# Editing a nanobody against a DUF7710 domain protein

The starting design is a 120-residue nanobody modelled against a DUF7710 domain-containing protein from Bacteroidota. All structures here are predicted, and each effect on binding is a computed judgement of the interface, not a measurement.

Target sequence: MTEVWVFHGAGGRFTSGVFSTQAQAEVFINRYRLTGILTKYPVDSSAYDWAIQEKLFTPTKPAHYEAGFIQRFTTASQEHYHYDPDDLG

Starting nanobody: QVQLQESGGGLVQAGGSLRLSCAASGSIDEDYLLGWYRQAPGKQRELVAHSTYQGNTKYADSVKGRFTISRDNAKNTVYLQMNSLKPEDTAVYYCNAHDQGGGLFGGWYWGQGTQVTVSS

Co-folded model of the target and the binder:
């Protein structure tokens, strides 16, 4: 398995589920009519390292190499989909 | 706190062009990813394009070669040049700002959206 789908529900502090496929995640999301973001993550690679490898983030200052920044790093450049049951008719 | 204001939406014929602008107010620094999303009625909101502070870009496959994102860091403004428009591009277009160093739920802002309608 080289990638997983992670659902983070609106208002939640932690992720709500991890799924092998987008379709499996959507079964969960649709069953309960959830609001949130489903994001594809590479396995065994951090968001920080992935973004640098993909040239979607370039460290340019000392702070970008510090643990505090790296551990907080998130990016909307990963493939992701928004779910809101009120947006579907 | 960041506020985003989109402009430039409207009605255009298929094959035509339109340029969207989004002005960001507040403190946007080099850690912010600025971009455009769109949402058609009855569909989920989807990424169109992002730009990093350094000018690295990512596009949805459906718009590659037709749309160009650009960013003016001095004005805290991001633009979307949309060429060769198709009826399928009809949607509300939303500007987004994401603070990549802000942690979970930090720095995630949306504009109010601007309607783009492409007639056949």
């Amino acid at each position: 398995m080289t990638e997983v789908w992670v659902f983070h529900g609106a208002g939640g502090r932690f992720t709500s589920g991890v799924f092998s496929t987008q379709a499996q995640a959507e079964v969960f999301i649709n069953r309960y009519r959830l609001t949130g973001i489903l994001t594809k993550y590479p396995v065994d690679s951090s968001a920080y390292d992935w973004a640098i490898q993909e040239k979607l983030f370039t460290p340019t200052k000392p702070a970008h190499y510090e643990a505090g920044f790296i551990q907080r790093f998130t990016t909307a450049s990963q493939e992701h989909y928004h779910y809101d049951p009120d947006d579907l008719g | 706190q960041v506020q985003l204001q989109e402009s430039g939406g409207g009605l255009v014929q298929a094959g035509g062009s339109l340029r969207l602008s989004c002005a960001a107010s507040g403190s946007i620094d080099e850690d912010y990813l600025l971009g455009w999303y769109r949402q058609a009625p009855g569909k989920q909101r989807e990424l169109v394009a992002h730009s990093t502070y350094q000018g690295n870009t990512k596009y949805a496959d459906s718009v590659k070669g037709r749309f160009t994102i650009s960013r003016d860091n001095a004005k805290n403004t991001v633009y979307l040049q949309m060429n060769s428009l198709k009826p399928e591009d009809t949607a509300v277009y939303y500007c987004n700002a994401h603070d990549q160093g802000g942690g979970l739920f930090g720095g995630w802002y949306w504009g109010q959206g601007t309607q783009v309608t492409v007639s056949s």

Numbering is sequential along each chain and follows no antibody scheme. The binder's CDR3 lies along target residues Arg72 to Ala76, CDR1 reaches target Lys61 and His64, and CDR2 sits around target Leu56. The framework rests against the target strand carrying His80 and His82. Edited residues always belong to the binder.

## Round 1: Leu33 to Phe, Lys58 to Arg, Phe105 to Trp

Leu33 contacts target Ala76, Lys58 meets target Leu56 and Ser77, and Phe105 grazes target Arg13. The binder with these edits is predicted to underperform the starting design, which stays the current lead. It cannot be placed reliably on the target, so contacts offer no explanation.

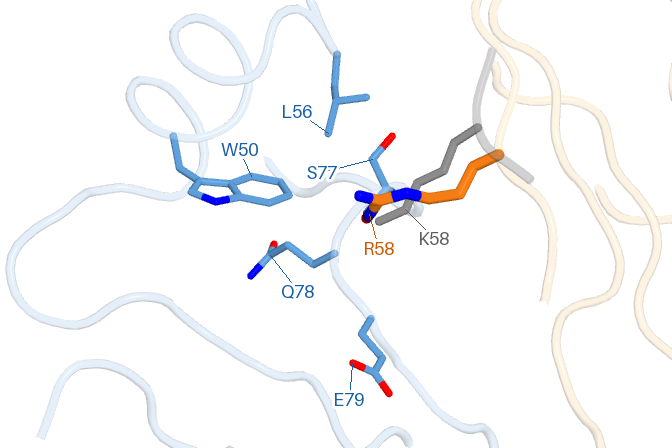
Lys58 to Arg near target Leu56 and Ser77, with the old side chain gray, the new one orange and target residues blue. These views use one predicted model apiece and draw its polar contacts as dashes; the description keeps to bonds found in a majority of the models.

## Round 2: Gln100 to Tyr

In CDR3, Gln100 lies along target Phe73 to Thr75, hydrogen bonding to Thr75 and pairing backbones with Thr74. In this binder, Tyr boosts predicted binding and joins the current lead. It keeps the backbone pairing, adds target Phe57 and Phe69, and hydrogen bonds to the target's Leu56 backbone. A ring with a polar tip probably suits this aromatic patch.

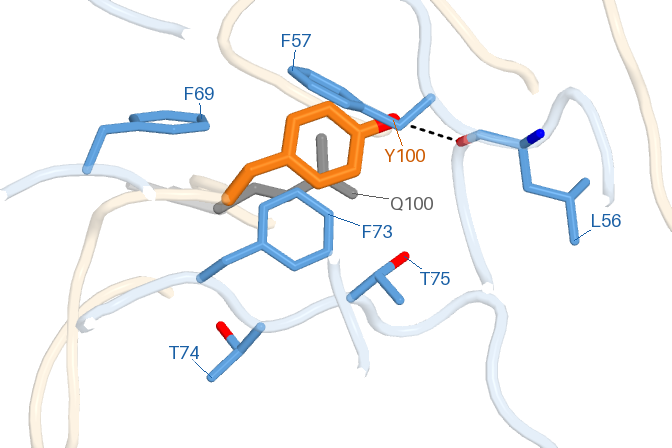
Gln100 to Tyr among target Leu56, Phe57, Phe69 and Phe73.

## Round 3: Gly101 to Ala, Leu104 to Pro, Trp108 to Phe

Within CDR3, the Gly101 backbone bonds to target Arg72, Leu104 touches target His8 and Arg13, and Trp108 covers target Ile37, Ala76 and His82. Predicted affinity after these edits is reduced, and they are dropped. Ala101 reaches target Phe69 and Phe108 keeps the old partners, but Pro104 has no lasting contact. That loss may be responsible, though it is not isolated.

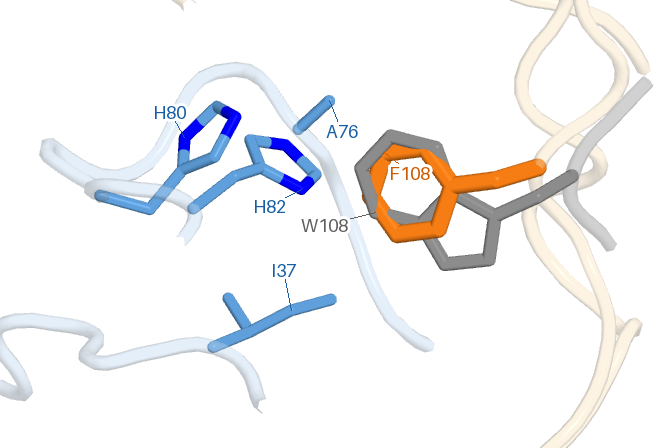
Trp108 to Phe beside target Ile37, Ala76 and His82.

## Round 4: Gly101 to Gln

Gly101 holds target Arg72 through its backbone. With the current lead as reference, computed affinity is maintained, and the edit is not kept. Gln bonds to target Arg72 and touches target Phe69, while binder Tyr100 loses its hold on target Phe69 and Leu56. The changes may cancel.

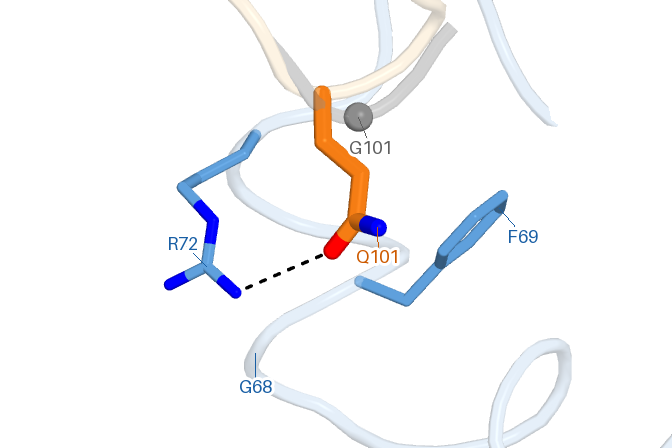
Gly101 to Gln beside target Phe69 and Arg72.

## Round 5: Asp29 to Glu, Tyr100 to Ile

Asp29 in CDR1 forms a salt bridge with target Lys61, and Tyr100 occupies the aromatic patch. The expectation is that this pair weakens binding, so it is dropped. Glu29 loses the bridge, and Ile100 retains only target Phe57 and Phe73, without hydrogen bonds. Either loss could matter.

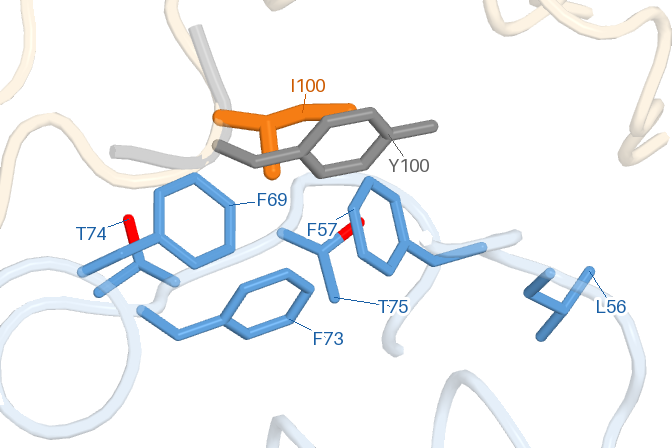
Tyr100 to Ile near target Phe57, Phe73 and Thr74.

## Round 6: Leu33 to Asp, Thr52 to Asp

Leu33 in CDR1 rests on target Ala76 and Ser77, and Thr52 in CDR2 on target Leu56. The edited binder is predicted to fall far short of the current lead. Asp33 hydrogen bonds to target Thr75 and the Ala76 backbone, while Asp52 hardly reaches target Leu56. Partly burying these charges probably costs more than the new bonds return.

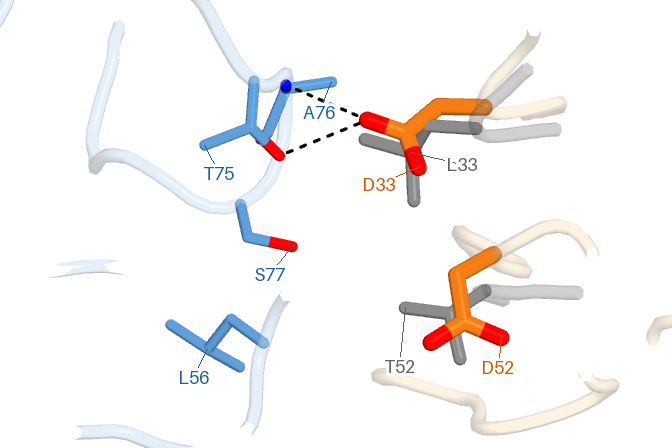
Leu33 to Asp and Thr52 to Asp near target Leu56, Thr75 and Ala76.

## Round 7: His98 to Phe

His98 in CDR3 lies over target Thr74 to Ala76 and hydrogen bonds to Thr74. Here Phe boosts modelled binding and is carried forward. It covers the same residues without those bonds, suggesting that nonpolar packing matters more at this spot.

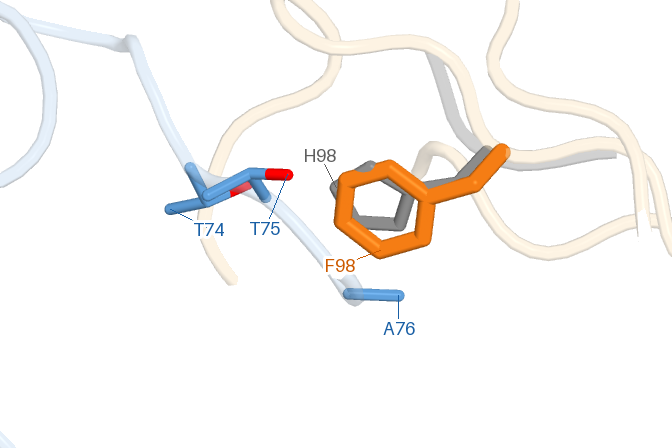
His98 to Phe over target Thr74, Thr75 and Ala76.

## Round 8: Lys58 to Tyr

Lys58 in CDR2 touches target Leu56 and bonds to the target's Ser77 backbone. Computed affinity after the edit is reduced, so Lys stays. Tyr finds no stable partner, perhaps because a rigid ring cannot follow the path of flexible Lys.

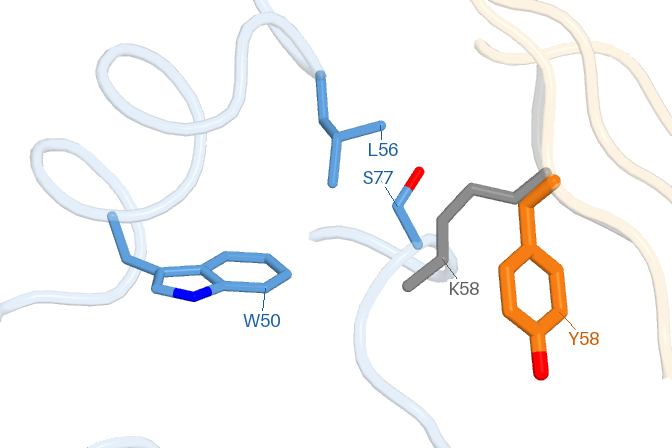
Lys58 to Tyr near target Trp50, Leu56 and Ser77.

## Round 9: Tyr100 to Arg

Tyr100 sits against target Phe57, Phe73 and Thr75. Relative to the current lead, predicted affinity decreases sharply. Arg keeps these partners and the hydrogen bonds, so its own contacts do not explain the drop. A charge may suit the patch poorly, and the salt bridge to target Lys61 also shifts from binder Asp29 and Asp31 to Glu30.

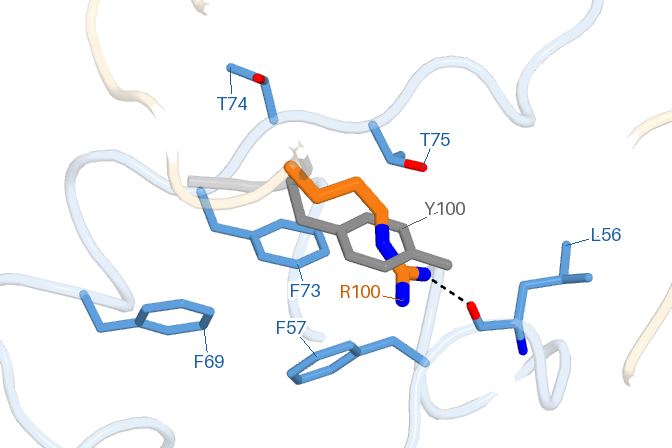
Tyr100 to Arg among target Leu56, Phe57 and Phe73.

## Round 10: Gly101 to Gln, Phe105 to Val

Gly101 bonds to target Arg72, while Phe105, also in CDR3, has no consistent partner. The prediction is that these edits strengthen binding, and both enter the current lead. Gln101 engages target Phe69 and Arg72, and Val105 stays unengaged. Gln alone was neutral on an earlier lead, so the gain may depend on Val105, the pairing or the Phe98 background.

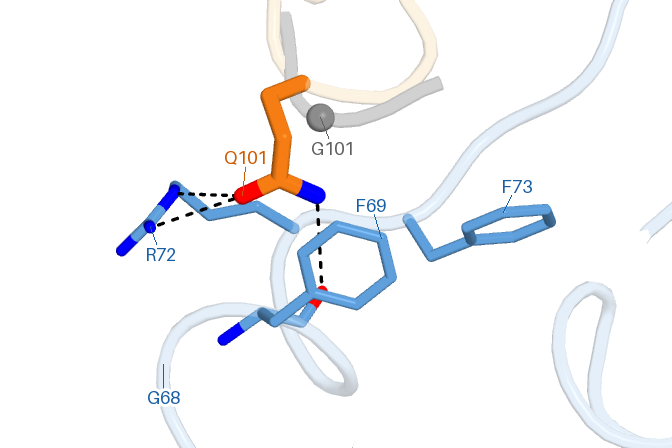
Gly101 to Gln near target Phe69, Arg72 and Phe73.

## Round 11: Phe98 to Leu, Gln101 to Leu

Phe98 spans target Thr74 to Ala76, and Gln101 meets target Phe69 and Arg72. The binder with both leucines is modelled to underperform the current lead by a wide margin. Leu98 reaches only target Ala76, and Leu101 keeps its neighbours but loses the hydrogen bond. Both losses plausibly contribute.

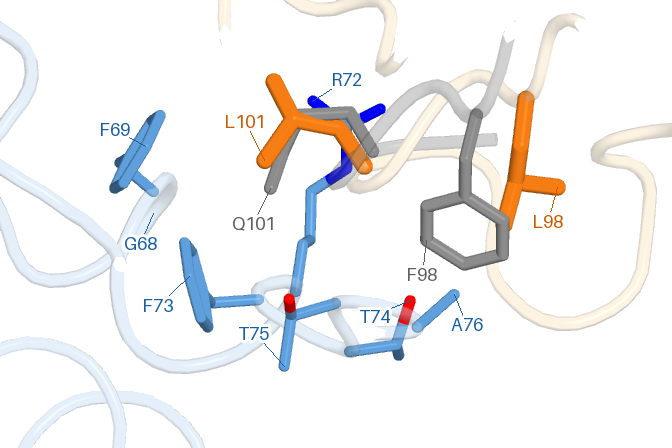
Phe98 to Leu and Gln101 to Leu near target Phe69, Arg72 and Ala76.

## Round 12: Trp108 to Phe

Trp108 contacts target Ile37, Ala76, His80 and His82. In this binder, Phe does not appreciably alter predicted binding, and Trp stays. Phe keeps all but target His80, so a smaller ring appears sufficient.

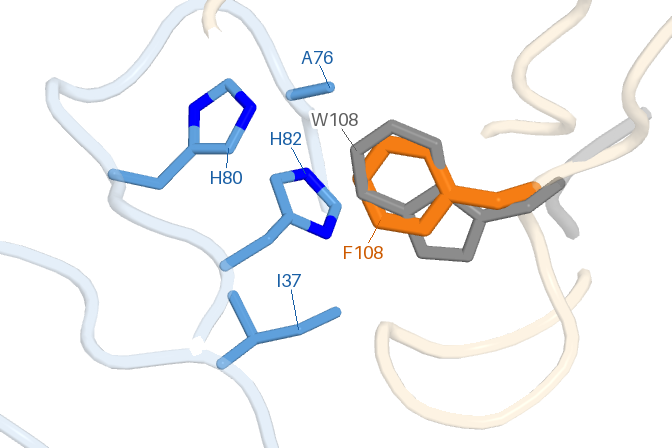
Trp108 to Phe beside target Ile37, His80 and His82.

## Round 13: Phe98 to Trp

Phe98 rests on target Thr74 to Ala76. Expected affinity after the edit is reduced, and Phe stays. Trp covers the same stretch and restores hydrogen bonds to target Thr74, while binder Leu104 loses target His8. As with His, those bonds seem not to pay, and the bulk may disturb the loop.

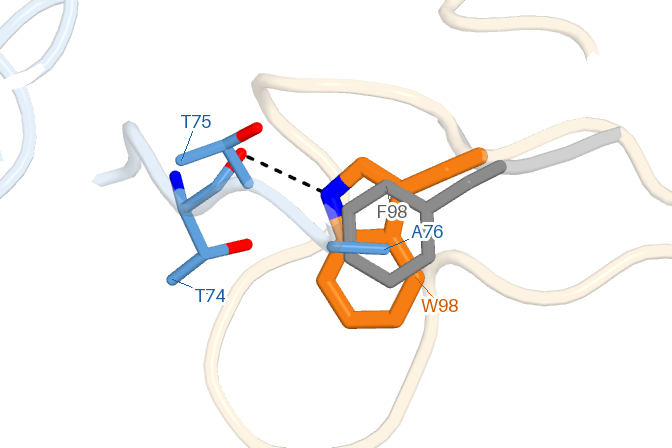
Phe98 to Trp over target Thr74, Thr75 and Ala76.

## Round 14: Val105 to Leu

Val105 makes no persistent target contact. Modelled affinity following the edit is maintained, leaving the current lead unchanged. Leu reaches target Ile37, apparently too little to matter alone.

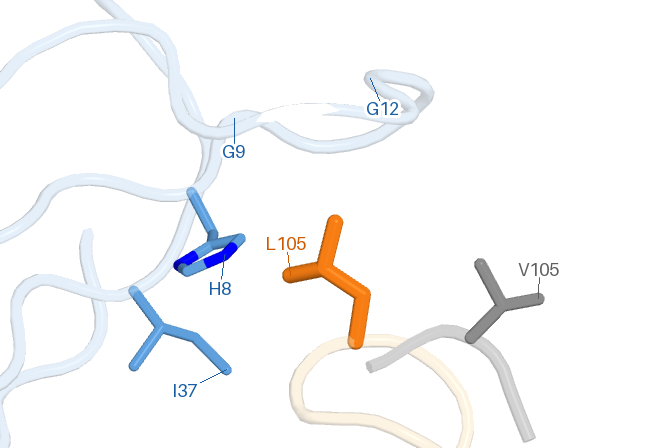
Val105 to Leu near target His8, Gly9 and Ile37.

## Round 15: Thr52 to Trp

Thr52 leans on target Leu56. The computed call is that Trp greatly weakens binding, so it is dropped. No dependable bound arrangement emerges, and crowding by the large ring is only a guess.

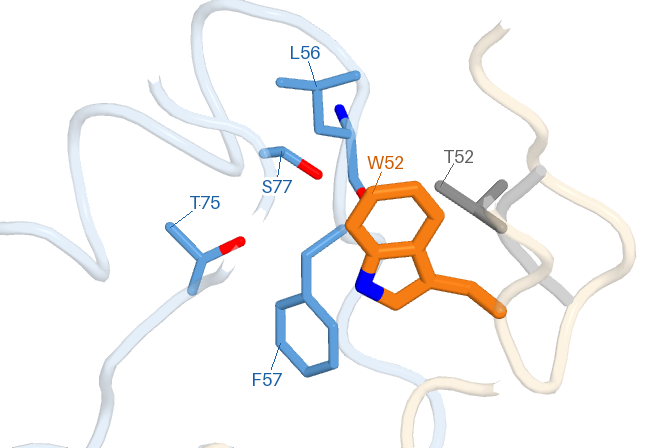
Thr52 to Trp near target Leu56, Phe57 and Ser77.

## Round 16: Tyr100 to Gln, Gln101 to Ala, Trp108 to His

Tyr100 fills the aromatic patch, Gln101 bonds to target Arg72, and Trp108 spans target Ile37, Ala76, His80 and His82. This binder is predicted to trail the current lead badly. Gln100 loses target Leu56 and Phe57, Ala101 bonds only through its backbone, and His108 keeps just target His82. Lost aromatic packing is a likely cause, but the edits cannot be separated.

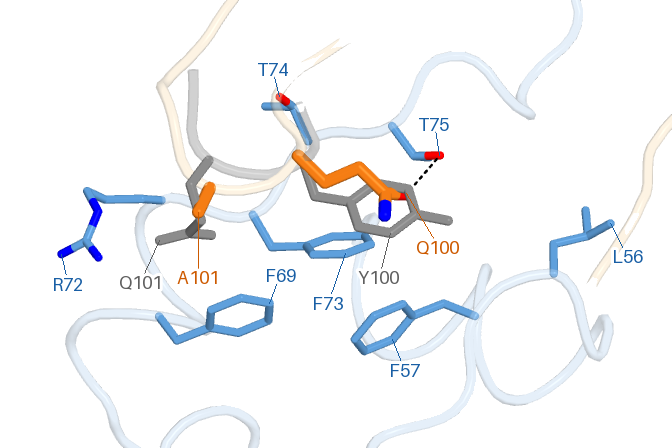
Tyr100 to Gln and Gln101 to Ala near target Phe57, Arg72 and Phe73.

## Round 17: Tyr100 to Ile

Tyr100 touches target Phe57, Phe73 and Thr75 and bonds to the target's Leu56 and Thr74 backbones. On its own, Ile reduces predicted binding, and Tyr stays. Ile loses target Leu56 and Thr75, suggesting that hydrophobicity cannot replace the reach and hydroxyl of Tyr.

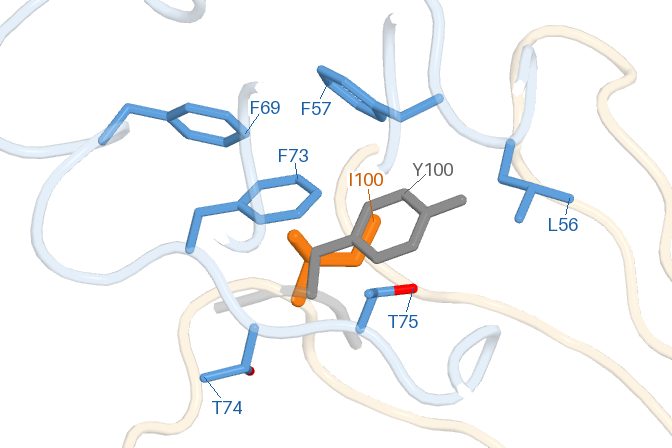
Tyr100 to Ile among target Leu56, Phe57, Phe73 and Thr75.

## Round 18: Leu104 to Ile, Val105 to Leu, Trp108 to Phe

Leu104 touches target His8, Val105 is unengaged, and Trp108 covers target Ile37, Ala76, His80 and His82. Predicted affinity after these edits is improved, and all are kept. Ile104 meets target His8, Ile37 and Thr74, Leu105 meets target His8, Gly9 and Ile37, and Phe108 gives up only target His80. Leu105 and Phe108 were each neutral alone, so the gain may come from Ile104 or from joint repacking around target Ile37.

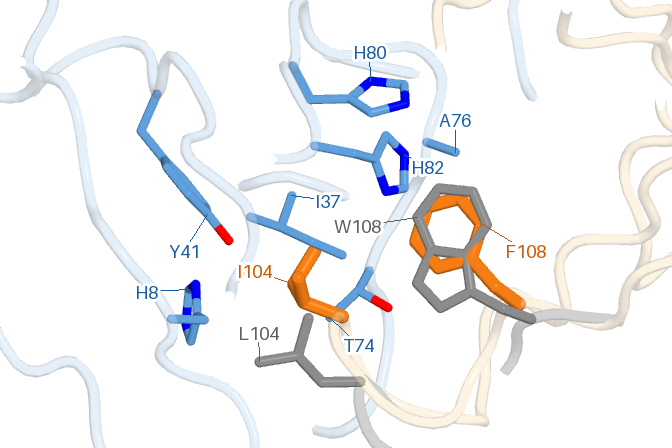
Trp108 to Phe and Leu104 to Ile near target His8, Ile37, Thr74 and His82.

## The final design

The round 18 binder is the best overall, with a confidently modelled interface and far better predicted binding than the start. Its changes all lie in CDR3: Phe98, Tyr100, Gln101, Ile104, Leu105 and Phe108.

Final sequence: QVQLQESGGGLVQAGGSLRLSCAASGSIDEDYLLGWYRQAPGKQRELVAHSTYQGNTKYADSVKGRFTISRDNAKNTVYLQMNSLKPEDTAVYYCNAFDYQGGILGGFYWGQGTQVTVSS

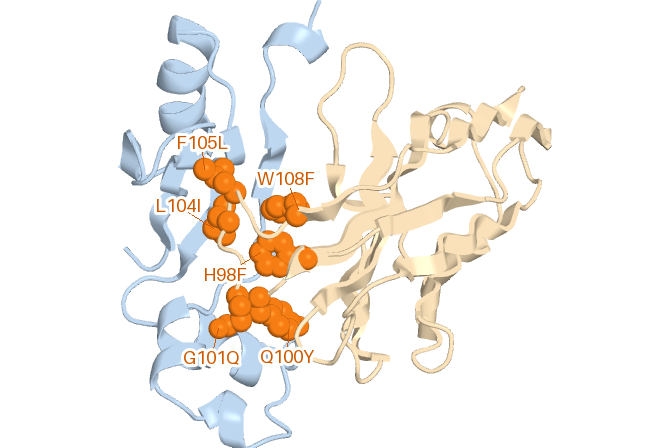
The final complex, with the target pale blue, the binder pale orange and side chains that differ from the start as orange spheres.

## What this target wants

The predictions favor aromatic CDR3 side chains along target Phe73 to Ala76. Binder position 100 prefers Tyr to Gln, Ile or Arg, probably because it combines an uncharged ring with a bond to the target's Leu56 backbone. Position 98 prefers Phe to the hydrogen-bonding rings of His and Trp.

On the weaker evidence of combined edits, they favor Gln at binder position 101, facing target Arg72, and aliphatic side chains at 104 and 105, around target His8 and Ile37. Either Phe or Trp serves at binder position 108.

Elsewhere, they favor keeping binder Leu33, Thr52 and Lys58, and avoiding paired acids at 33 and 52, Trp at 52 and Tyr at 58.